# Reading an Antibody Interface on an Activator of Hsp90 ATPase 1 Family Protein

The target was a bacterial member of the Activator of Hsp90 ATPase 1 family, and the binder was an antibody Fv made of two chains, VH and VL.

Target sequence: MKQIPSAPEIAIVSGDFEQFSPQELYDYFTQVDLLTQWWPKEAEIDLKVGGQYRMSWPENDWHLRGEYTALEPGVHLGFTWAWDHEPSNSLRKQVDIWFQPLFENGGRLAAHHGPFDTSENDQSSRQGIVEGWIHFGMRLAGLKDGNSE

Starting binder, VH and VL: VH: DVQLQESGPSLVKPSQTLSLTCSVTGDSIRRNYWSWIRKFPGNRLEYMGYVFSPPFTNYNPSLKSRISITRDTSKNQYYLDLNSVTTEDTATYYCANNDLYYWGQGTLVTVSA VL: DIVLTQSPATLSVTPGNSVSLSCRASQSVDKELHWYQQKSHESPRLLIKFASSLASGIPSRFSGSGSGTDFTLSINSVETEDFGMYFCQQSFGTLTTFGGGTKLEIK

Predicted complex (target, then binder):
Amino acid sequence: MKQIPSAPEIAIVSGDFEQFSPQELYDYFTQVDLLTQWWPKEAEIDLKVGGQYRMSWPENDWHLRGEYTALEPGVHLGFTWAWDHEPSNSLRKQVDIWFQPLFENGGRLAAHHGPFDTSENDQSSRQGIVEGWIHFGMRLAGLKDGNSE
Amino acid sequence: DVQLQESGPSLVKPSQTLSLTCSVTGDSIRRNYWSWIRKFPGNRLEYMGYVFSPPFTNYNPSLKSRISITRDTSKNQYYLDLNSVTTEDTATYYCANNDLYYWGQGTLVTVSA
Amino acid sequence: DIVLTQSPATLSVTPGNSVSLSCRASQSVDKELHWYQQKSHESPRLLIKFASSLASGIPSRFSGSGSGTDFTLSINSVETEDFGMYFCQQSFGTLTTFGGGTKLEIK
Repeated sequence: MKQIPSAPEIAIVSGDFEQFSPQELYDYFTQVDLLTQWWPKEAEIDLKVGGQYRMSWPENDWHLRGEYTALEPGVHLGFTWAWDHEPSNSLRKQVDIWFQPLFENGGRLAAHHGPFDTSENDQSSRQGIVEGWIHFGMRLAGLKDGNSE
Repeated sequence: DVQLQESGPSLVKPSQTLSLTCSVTGDSIRRNYWSWIRKFPGNRLEYMGYVFSPPFTNYNPSLKSRISITRDTSKNQYYLDLNSVTTEDTATYYCANNDLYYWGQGTLVTVSA
Repeated sequence: DIVLTQSPATLSVTPGNSVSLSCRASQSVDKELHWYQQKSHESPRLLIKFASSLASGIPSRFSGSGSGTDFTLSINSVETEDFGMYFCQQSFGTLTTFGGGTKLEIK
């Protein structure tokens, strides 16, 4: 995955997954047993529009919560984004992930993540989000490379 | 099965706006990124840009002051507008999907006085 | 911009002989390099995706190799239907770019 140039208020990251169809990519975000193979260590999902989710990385004490805003299998996944360690009055962010065919058998995803204000702290958070998408996207791609241990 | 077809004028005068339409069948344009590419005389291909859900577009920096790519999901069409054309904009224009797997047939646009 | 340099510009070959076409990138594109064929009055057709994966319906006499900056399209035993233009295209950068093309013509 790689960062796509964008306004400072939004982070855009895109990745090409030759071994994953659009539907498979969507499933790796929405099925707990697939999602926990590459992204969070633990997850709970109520998969409906307005349904809530929780994701956790216990080793880092990272706990993410939100609700689903769009569920279109193999096409579009939307959800809100809030860390438990952030103040309760923090503005929730929105993530929209678009999935597309890549040639005959692959998939492309694009994650649109924001908004971010122009403050130094929030721009640092934006950079961290970009780095996180790139890091975990490599783990997702690696699940099918045949060299995984 | 996805099919793309370009339509628009074949002759445009210098300084005018070149406007083309891509009609898509076999898929909804709302879910994907959709591209314009052109081939100059001499067989040089240039990627012009793509459109996605507004405001998300990506344009070739060499064209960014002159290009606009828009869509109409109700008609399942997307559009190219290239402003202030010169004879150097004479080319065959193609619409294509985001991974450049499906292409339209191409339409030759000549810019001439 | 990532510049793709194709060589040679024109390649003359007798049918039945084998050829190799070169594409060199100005910076690494990993394996995100694709090959297209364009015959006269036709749209480009995908031949090879991701440097080496043959597209559906493409004859096995076509093959691709390389990664990073140096890529090769090979055609074993060229047939008369293979004459035309060949382009490489990269999808690694934020701006998609094409090579200048190689014209494959009968000797």

Residues are numbered sequentially along each chain as shown, not by an antibody scheme.

## The site and the starting interface

No binding was measured for these notes: the structures and the outcomes alike are computed predictions.

The site combined target strands with neighbouring loops. On the strands, VH F52 packed against target W98 and H112, VH F56 against I12 and H112, and VH R31 against V75. VH Y33 and N98 met target Q100, while VH R30 formed a salt bridge with target E72.

The target loop carrying F103 and E104 lay between the chains. VH D99 and Y101 reached it from one side, and VL H34, L46, K49 and F50 from the other. VL S53 hydrogen-bonded to target E18, and VL E32 sat close to target D16, a residue of the same charge. In CDR-L3, the backbones of VL S91, F92 and G93 hydrogen-bonded to target K2, and T94 packed on P5.

Each trial below was built on the baseline, meaning the best design so far. Before reading each outcome, try to predict it.

## CDR-H1, CDR-H2 and the edge of CDR-L2

Trial 1 paired two VH substitutions, R31Y in CDR-H1 and F52Y in CDR-H2. R31 had packed on target V75, and F52 on target W98 and H112. The modelled interface deteriorated, and the baseline was kept. The variant was not placed with confidence, so no new contacts can be read. One possible reason is that F52Y put a polar hydroxyl on a ring that had been packing against W98, but the two substitutions cannot be separated.

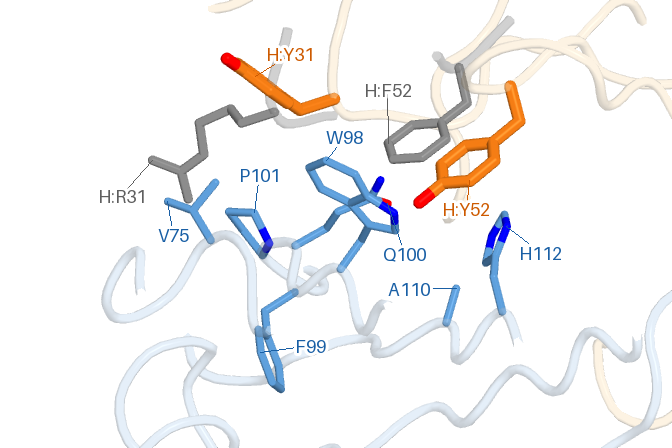
Close-up of VH F52Y and R31Y, with the old side chains gray, the new ones orange and target residues blue, including V75, W98 and H112. These views use one predicted model apiece and draw its polar contacts as dashes; the text follows the consensus of the predictions, so the two can differ.

Trial 2 combined VH R30G in CDR-H1 with VL A55G in CDR-L2. R30 had formed the salt bridge with target E72, whereas A55 had made only slight contact with target E104. Again the modelled interface deteriorated, leaving the baseline as it was. The model gave no dependable placement for either glycine. Losing the positive charge opposite E72 is a likely contributor, though A55G changed at the same time.

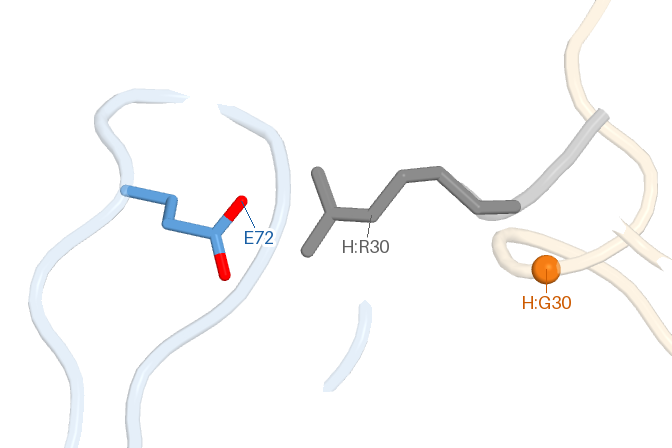
Close-up of VH R30G beside target E72.

## The strand face and the K2 contact

Trial 3 joined VH F56Y in CDR-H2 to VL F92D in CDR-L3. F56 had packed on target I12 and H112, and F92 had offered a backbone hydrogen bond to target K2. This time the modelled interface improved, and both substitutions entered the baseline. Y56 still packed on H112, though no longer on I12, and D92 kept the backbone bond to K2. Elsewhere, VL E32 now packed on target D16. Tyrosine may suit the strand face because it keeps an aromatic ring while adding a polar group, but the pair cannot be untangled.

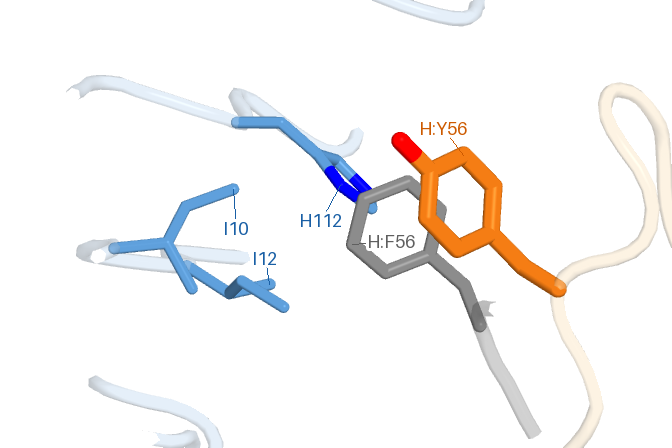
Close-up of VH F56Y near target I10, I12 and H112.

Trial 4 made four substitutions: VH Y33E in CDR-H1, VH N98G in CDR-H3, and VL A55L and D92Y in CDR-L2 and CDR-L3. Y33 had only grazed target Q100, A110 and H112. N98 had packed on Q100 and R108 and hydrogen-bonded to R108. A55 had made slight contact with E104, and D92 had held K2 through its backbone.

The modelled interface improved, and all four were carried forward. E33 hydrogen-bonded to Q100 through both backbone and side chain, and formed a salt bridge with target R108. G98 kept only a light touch on R108, L55 packed on E104, and Y92 preserved the backbone bond to K2. VL S56 gained a hydrogen bond to E104. In exchange, VH D99 lost its packing on L102, VL E32 its packing on D16, and VL K49 its salt bridge with E104. The opposite charges of E33 and R108 offer a plausible reason, but no single substitution can take the credit.

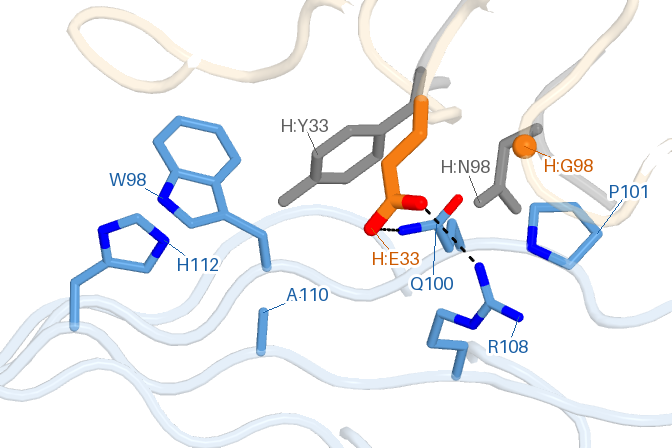
Close-up of VH Y33E and N98G around target Q100, R108 and neighbouring strand residues.

## The F103 and E104 loop, approached from both chains

Trial 5 tested VH R31Y again, now with VH Y101E in CDR-H3. R31 packed on target V75, and Y101 on target F103 and E104. The modelled interface deteriorated sharply, so the baseline stood. Neither new side chain could be placed reliably. Y101E removed an aromatic ring from beside F103, which may have mattered, but R31Y could also have contributed.

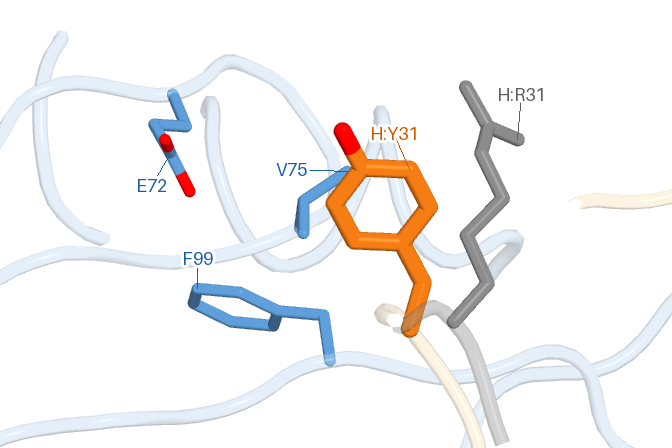
Close-up of VH R31Y laid onto the earlier design's pose, near target E72, V75 and F99.

Trial 6 introduced VH G98N, which restored the starting residue, together with VL L55H. In the baseline, G98 lightly touched target R108 and L55 packed on target E104. There was a large deterioration in the modelled interface, and neither substitution was kept. With no trustworthy placement to inspect, the result has no contact-level explanation, and the pair leaves open which change was responsible.

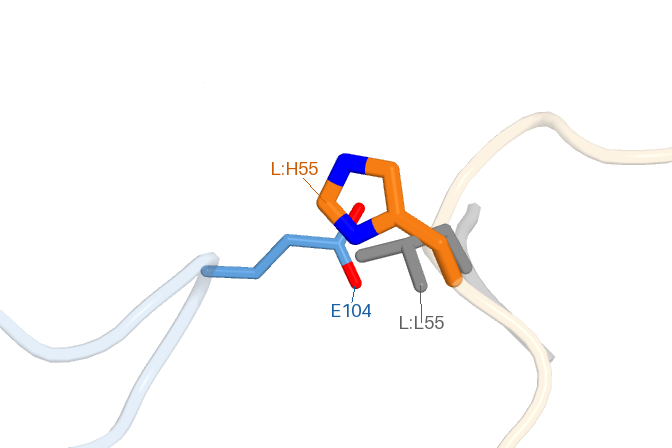
Close-up of VL L55H laid onto the earlier design's pose, beside target E104.

## CDR-L3 at K2

Trial 7 was a single substitution, VL S91L. S91 had contributed a backbone hydrogen bond to target K2. The modelled interface deteriorated badly, and S91 stayed in the baseline. The leucine was not confidently positioned. Its larger, apolar side chain may have disturbed the close approach that the backbone bond needed.

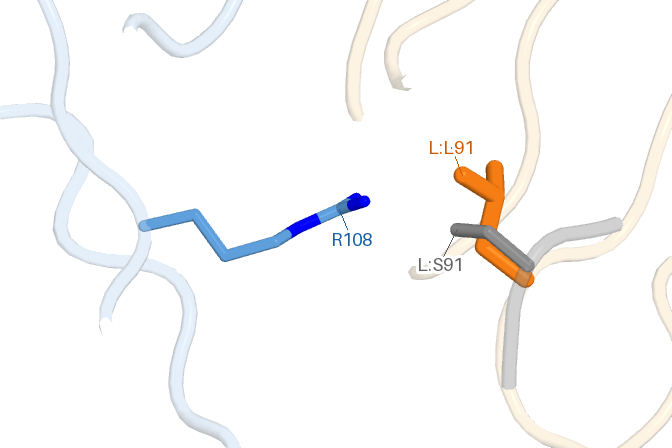
Close-up of VL S91L laid onto the earlier design's pose, with target R108.

## CDR-L2 against E104, E18 and F103

Trial 8 isolated VL L55H, one of the two changes in trial 6. L55 packed on target E104. On its own, the substitution still caused a marked deterioration in the modelled interface, and leucine was retained. Histidine can carry a positive charge, so it might have seemed a natural partner for E104. The model gave no reliable pose to show why it failed to help.

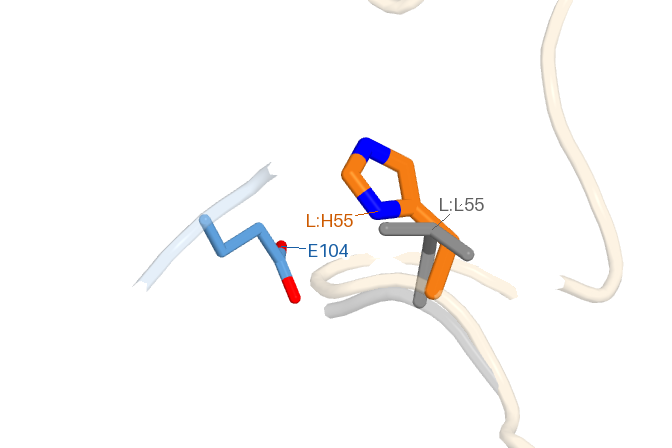
Close-up of the single substitution VL L55H laid onto the earlier design's pose, beside target E104.

Trial 9 changed only VL F50, to leucine. F50 had packed on target E18, L102 and F103. The modelled interface deteriorated greatly, and the baseline did not change. Although no secure placement emerged, the likely loss is clear: leucine is apolar too, but it is smaller and lacks the aromatic ring that had lain against F103.

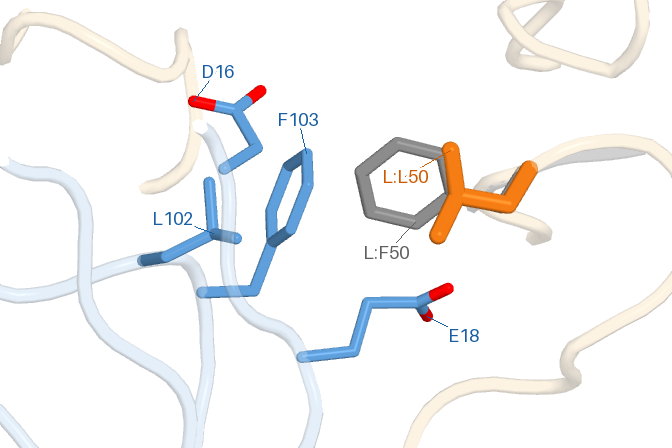
Close-up of VL F50L laid onto the earlier design's pose, near target D16, E18, L102 and F103.

## CDR-H3 and CDR-H2 beside their aromatic neighbours

Trial 10 paired VH Y101N with VL G93S. Y101 packed on target F103 and E104, while G93 lightly touched target K2. The modelled interface again deteriorated by a large margin, and both changes were dropped. N101 still packed on F103 but no longer on E104; S93 touched K2 as lightly as before. The loss of Y101's large aromatic side chain is the likelier cause, although G93S was not tested separately.

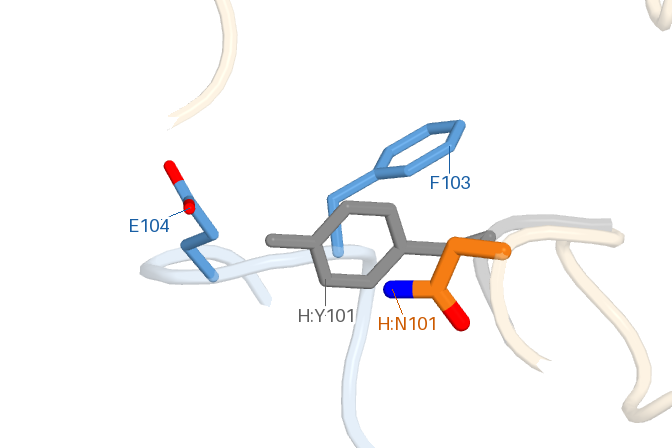
Close-up of VH Y101N beside target F103 and E104.

Trial 11 placed valine at VH S53, a CDR-H2 residue that only brushed target W98. The modelled interface held steady, with no meaningful change, and the baseline kept serine. V53 did pack on W98, yet this added apolar contact brought no predicted gain. The contacts do not explain why.

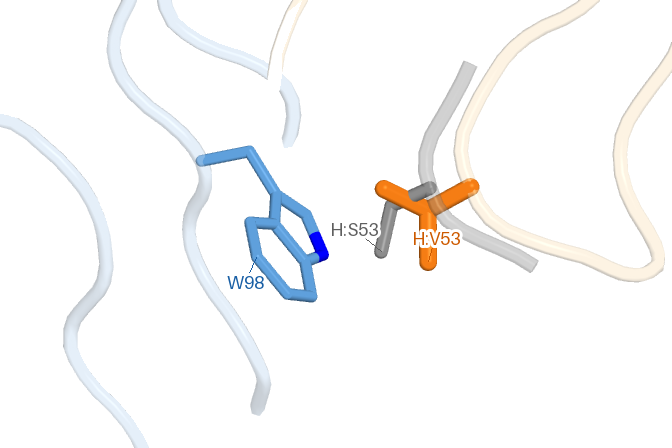
Close-up of VH S53V beside target W98.

## Serines and neighbours on the VL side

Trial 12 returned to VL S91, this time with the substitution S91Q. The serine still held target K2 through its backbone. The modelled interface deteriorated, so serine remained. Q91 only grazed K2 and R108, and the backbone hydrogen bond was gone. As with leucine, the greater size of the side chain may have been the problem.

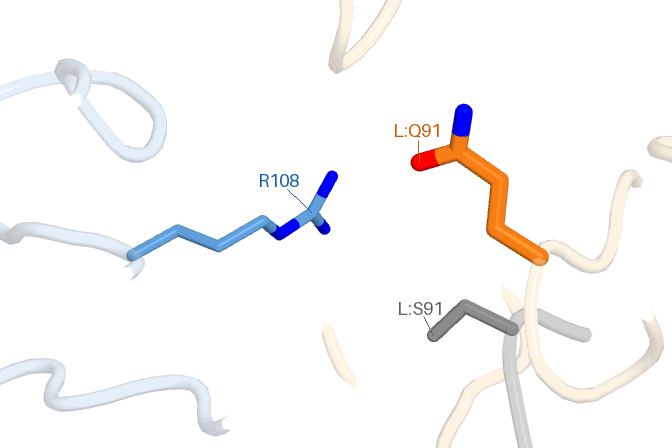
Close-up of VL S91Q near target R108.

Trial 13 changed four positions: VH S53E and G98R, with VL F50L and S53L. VH S53 and G98 had lightly touched target W98 and R108 respectively. VL F50 packed on E18, L102 and F103, and VL S53 lightly touched E18. The modelled interface deteriorated heavily, and none of the four was retained. No dependable contacts were available. F50L had already been strongly unfavorable alone, so it may account for much of the result; the other three cannot be judged from this trial.

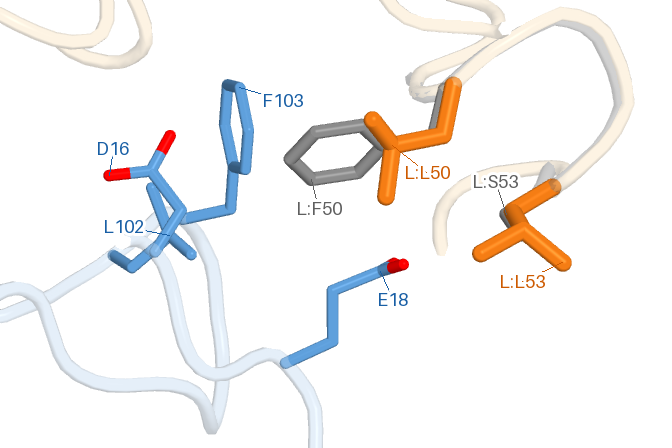
Close-up of VL F50L and S53L laid onto the earlier design's pose, near target D16, E18, L102 and F103.

## CDR-H2 away from the surface

Trial 14 was VH P55G. P55 had no steady contact with the target. The modelled interface improved, and glycine joined the baseline. G55 made no steady contact either, but the surroundings shifted: VH R31 took over the salt bridge with target E72 from R30, N32 packed on Q100, and G98 gained a backbone hydrogen bond to R108. The effect may therefore have been indirect, and the contacts do not show how the substitution produced it.

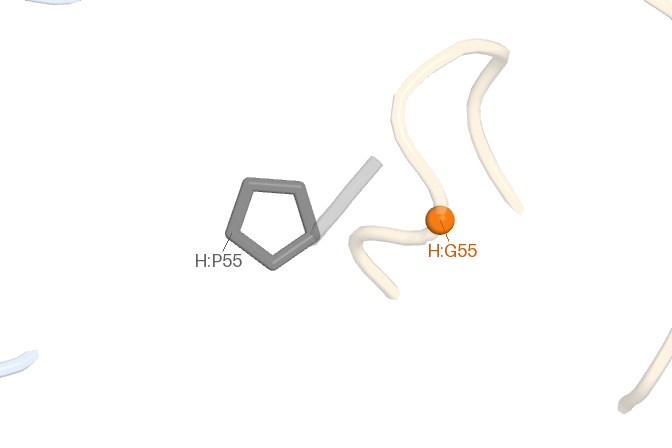
Close-up of VH P55G, with no target residue close enough to be drawn.

## CDR-L2 and CDR-L1 beside the acidic residues

Trial 15 tested VL S53T. In the current baseline, S53 hydrogen-bonded to target E18. The modelled interface suffered a severe deterioration, and serine was kept. T53 barely met E18, and the hydrogen bond was lost. Threonine also carries a hydroxyl, so its extra bulk is the more likely difficulty.

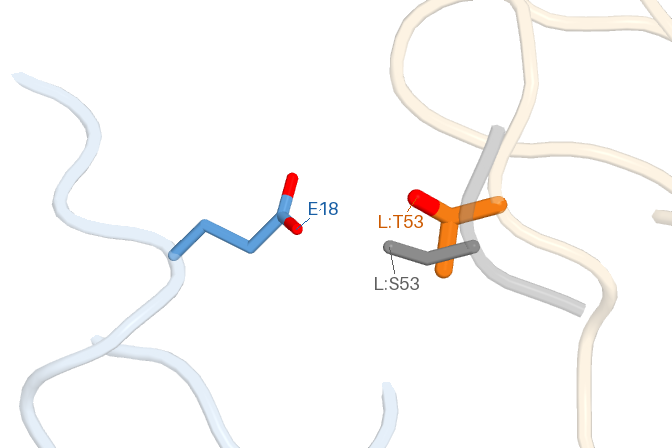
Close-up of VL S53T beside target E18.

Trial 16 replaced VL E32 in CDR-L1 with tyrosine. The glutamate lay close to target D16, placing two negative charges near each other. The modelled interface improved, and E32Y was accepted. Y32 packed on D16, and the likely benefit was relief from that like-charge repulsion.

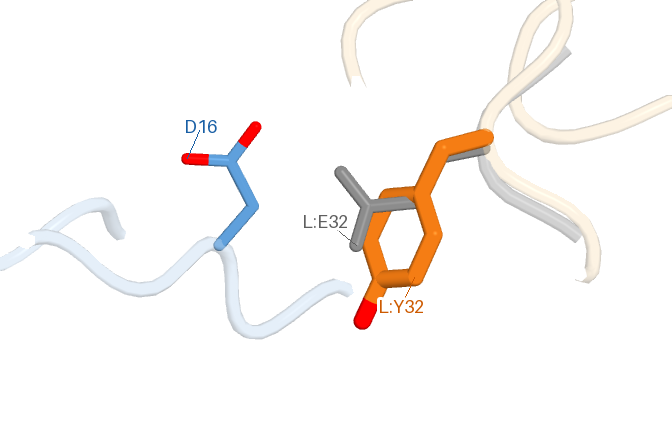
Close-up of VL E32Y beside target D16.

## The complete interface

The design from trial 16 was the overall best, and its modelled interface was far better than that of the start. It combined VH Y33E, P55G, F56Y and N98G with VL E32Y, A55L and F92Y, the last reached by way of aspartate.

Final binder, VH and VL: VH: DVQLQESGPSLVKPSQTLSLTCSVTGDSIRRNEWSWIRKFPGNRLEYMGYVFSPGYTNYNPSLKSRISITRDTSKNQYYLDLNSVTTEDTATYYCANGDLYYWGQGTLVTVSA VL: DIVLTQSPATLSVTPGNSVSLSCRASQSVDKYLHWYQQKSHESPRLLIKFASSLLSGIPSRFSGSGSGTDFTLSINSVETEDFGMYFCQQSYGTLTTFGGGTKLEIK

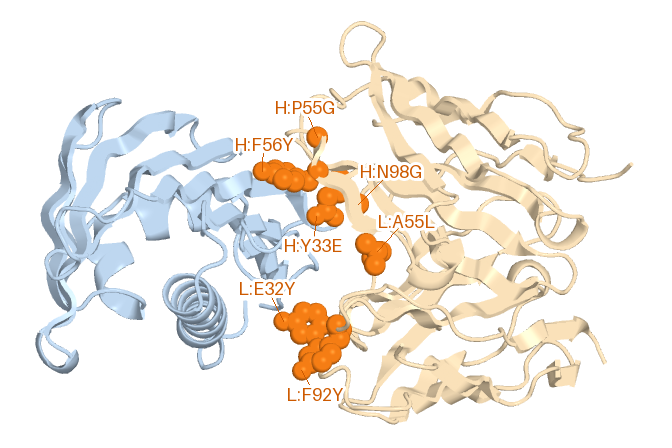
The whole final complex, with the target pale blue, the binder pale orange and the side chains that differ from the start shown as orange spheres.

## What this target wants from a binder

The predictions favor aromatic side chains where the binder meets the target's strands and the F103 loop. VL F50 has the clearest support, since leucine alone was strongly unfavorable. VH Y101 also appears important, though both of its replacements came with other changes. VH F52 packed on W98, A110 and H112 in the final model, and Y56 on I10, I12 and H112, but neither position was tested alone.

Charge should complement the target. VH E33 faced R108, and VL K31 and K49 both formed salt bridges with E18. An acid beside D16 is best avoided: at VL 32, tyrosine was favored over glutamate.

Small residues matter where the fit is close. VL S91 supported the backbone bond to K2, and both larger replacements were unfavorable. VL S53 bonded to E18, and even threonine was a poor substitute. At VL 55, leucine was clearly preferred to histidine. Glycine at VH 55 was favored for reasons the contacts leave open, while the preference for glycine at VH 98 remains tentative because it was never tested alone.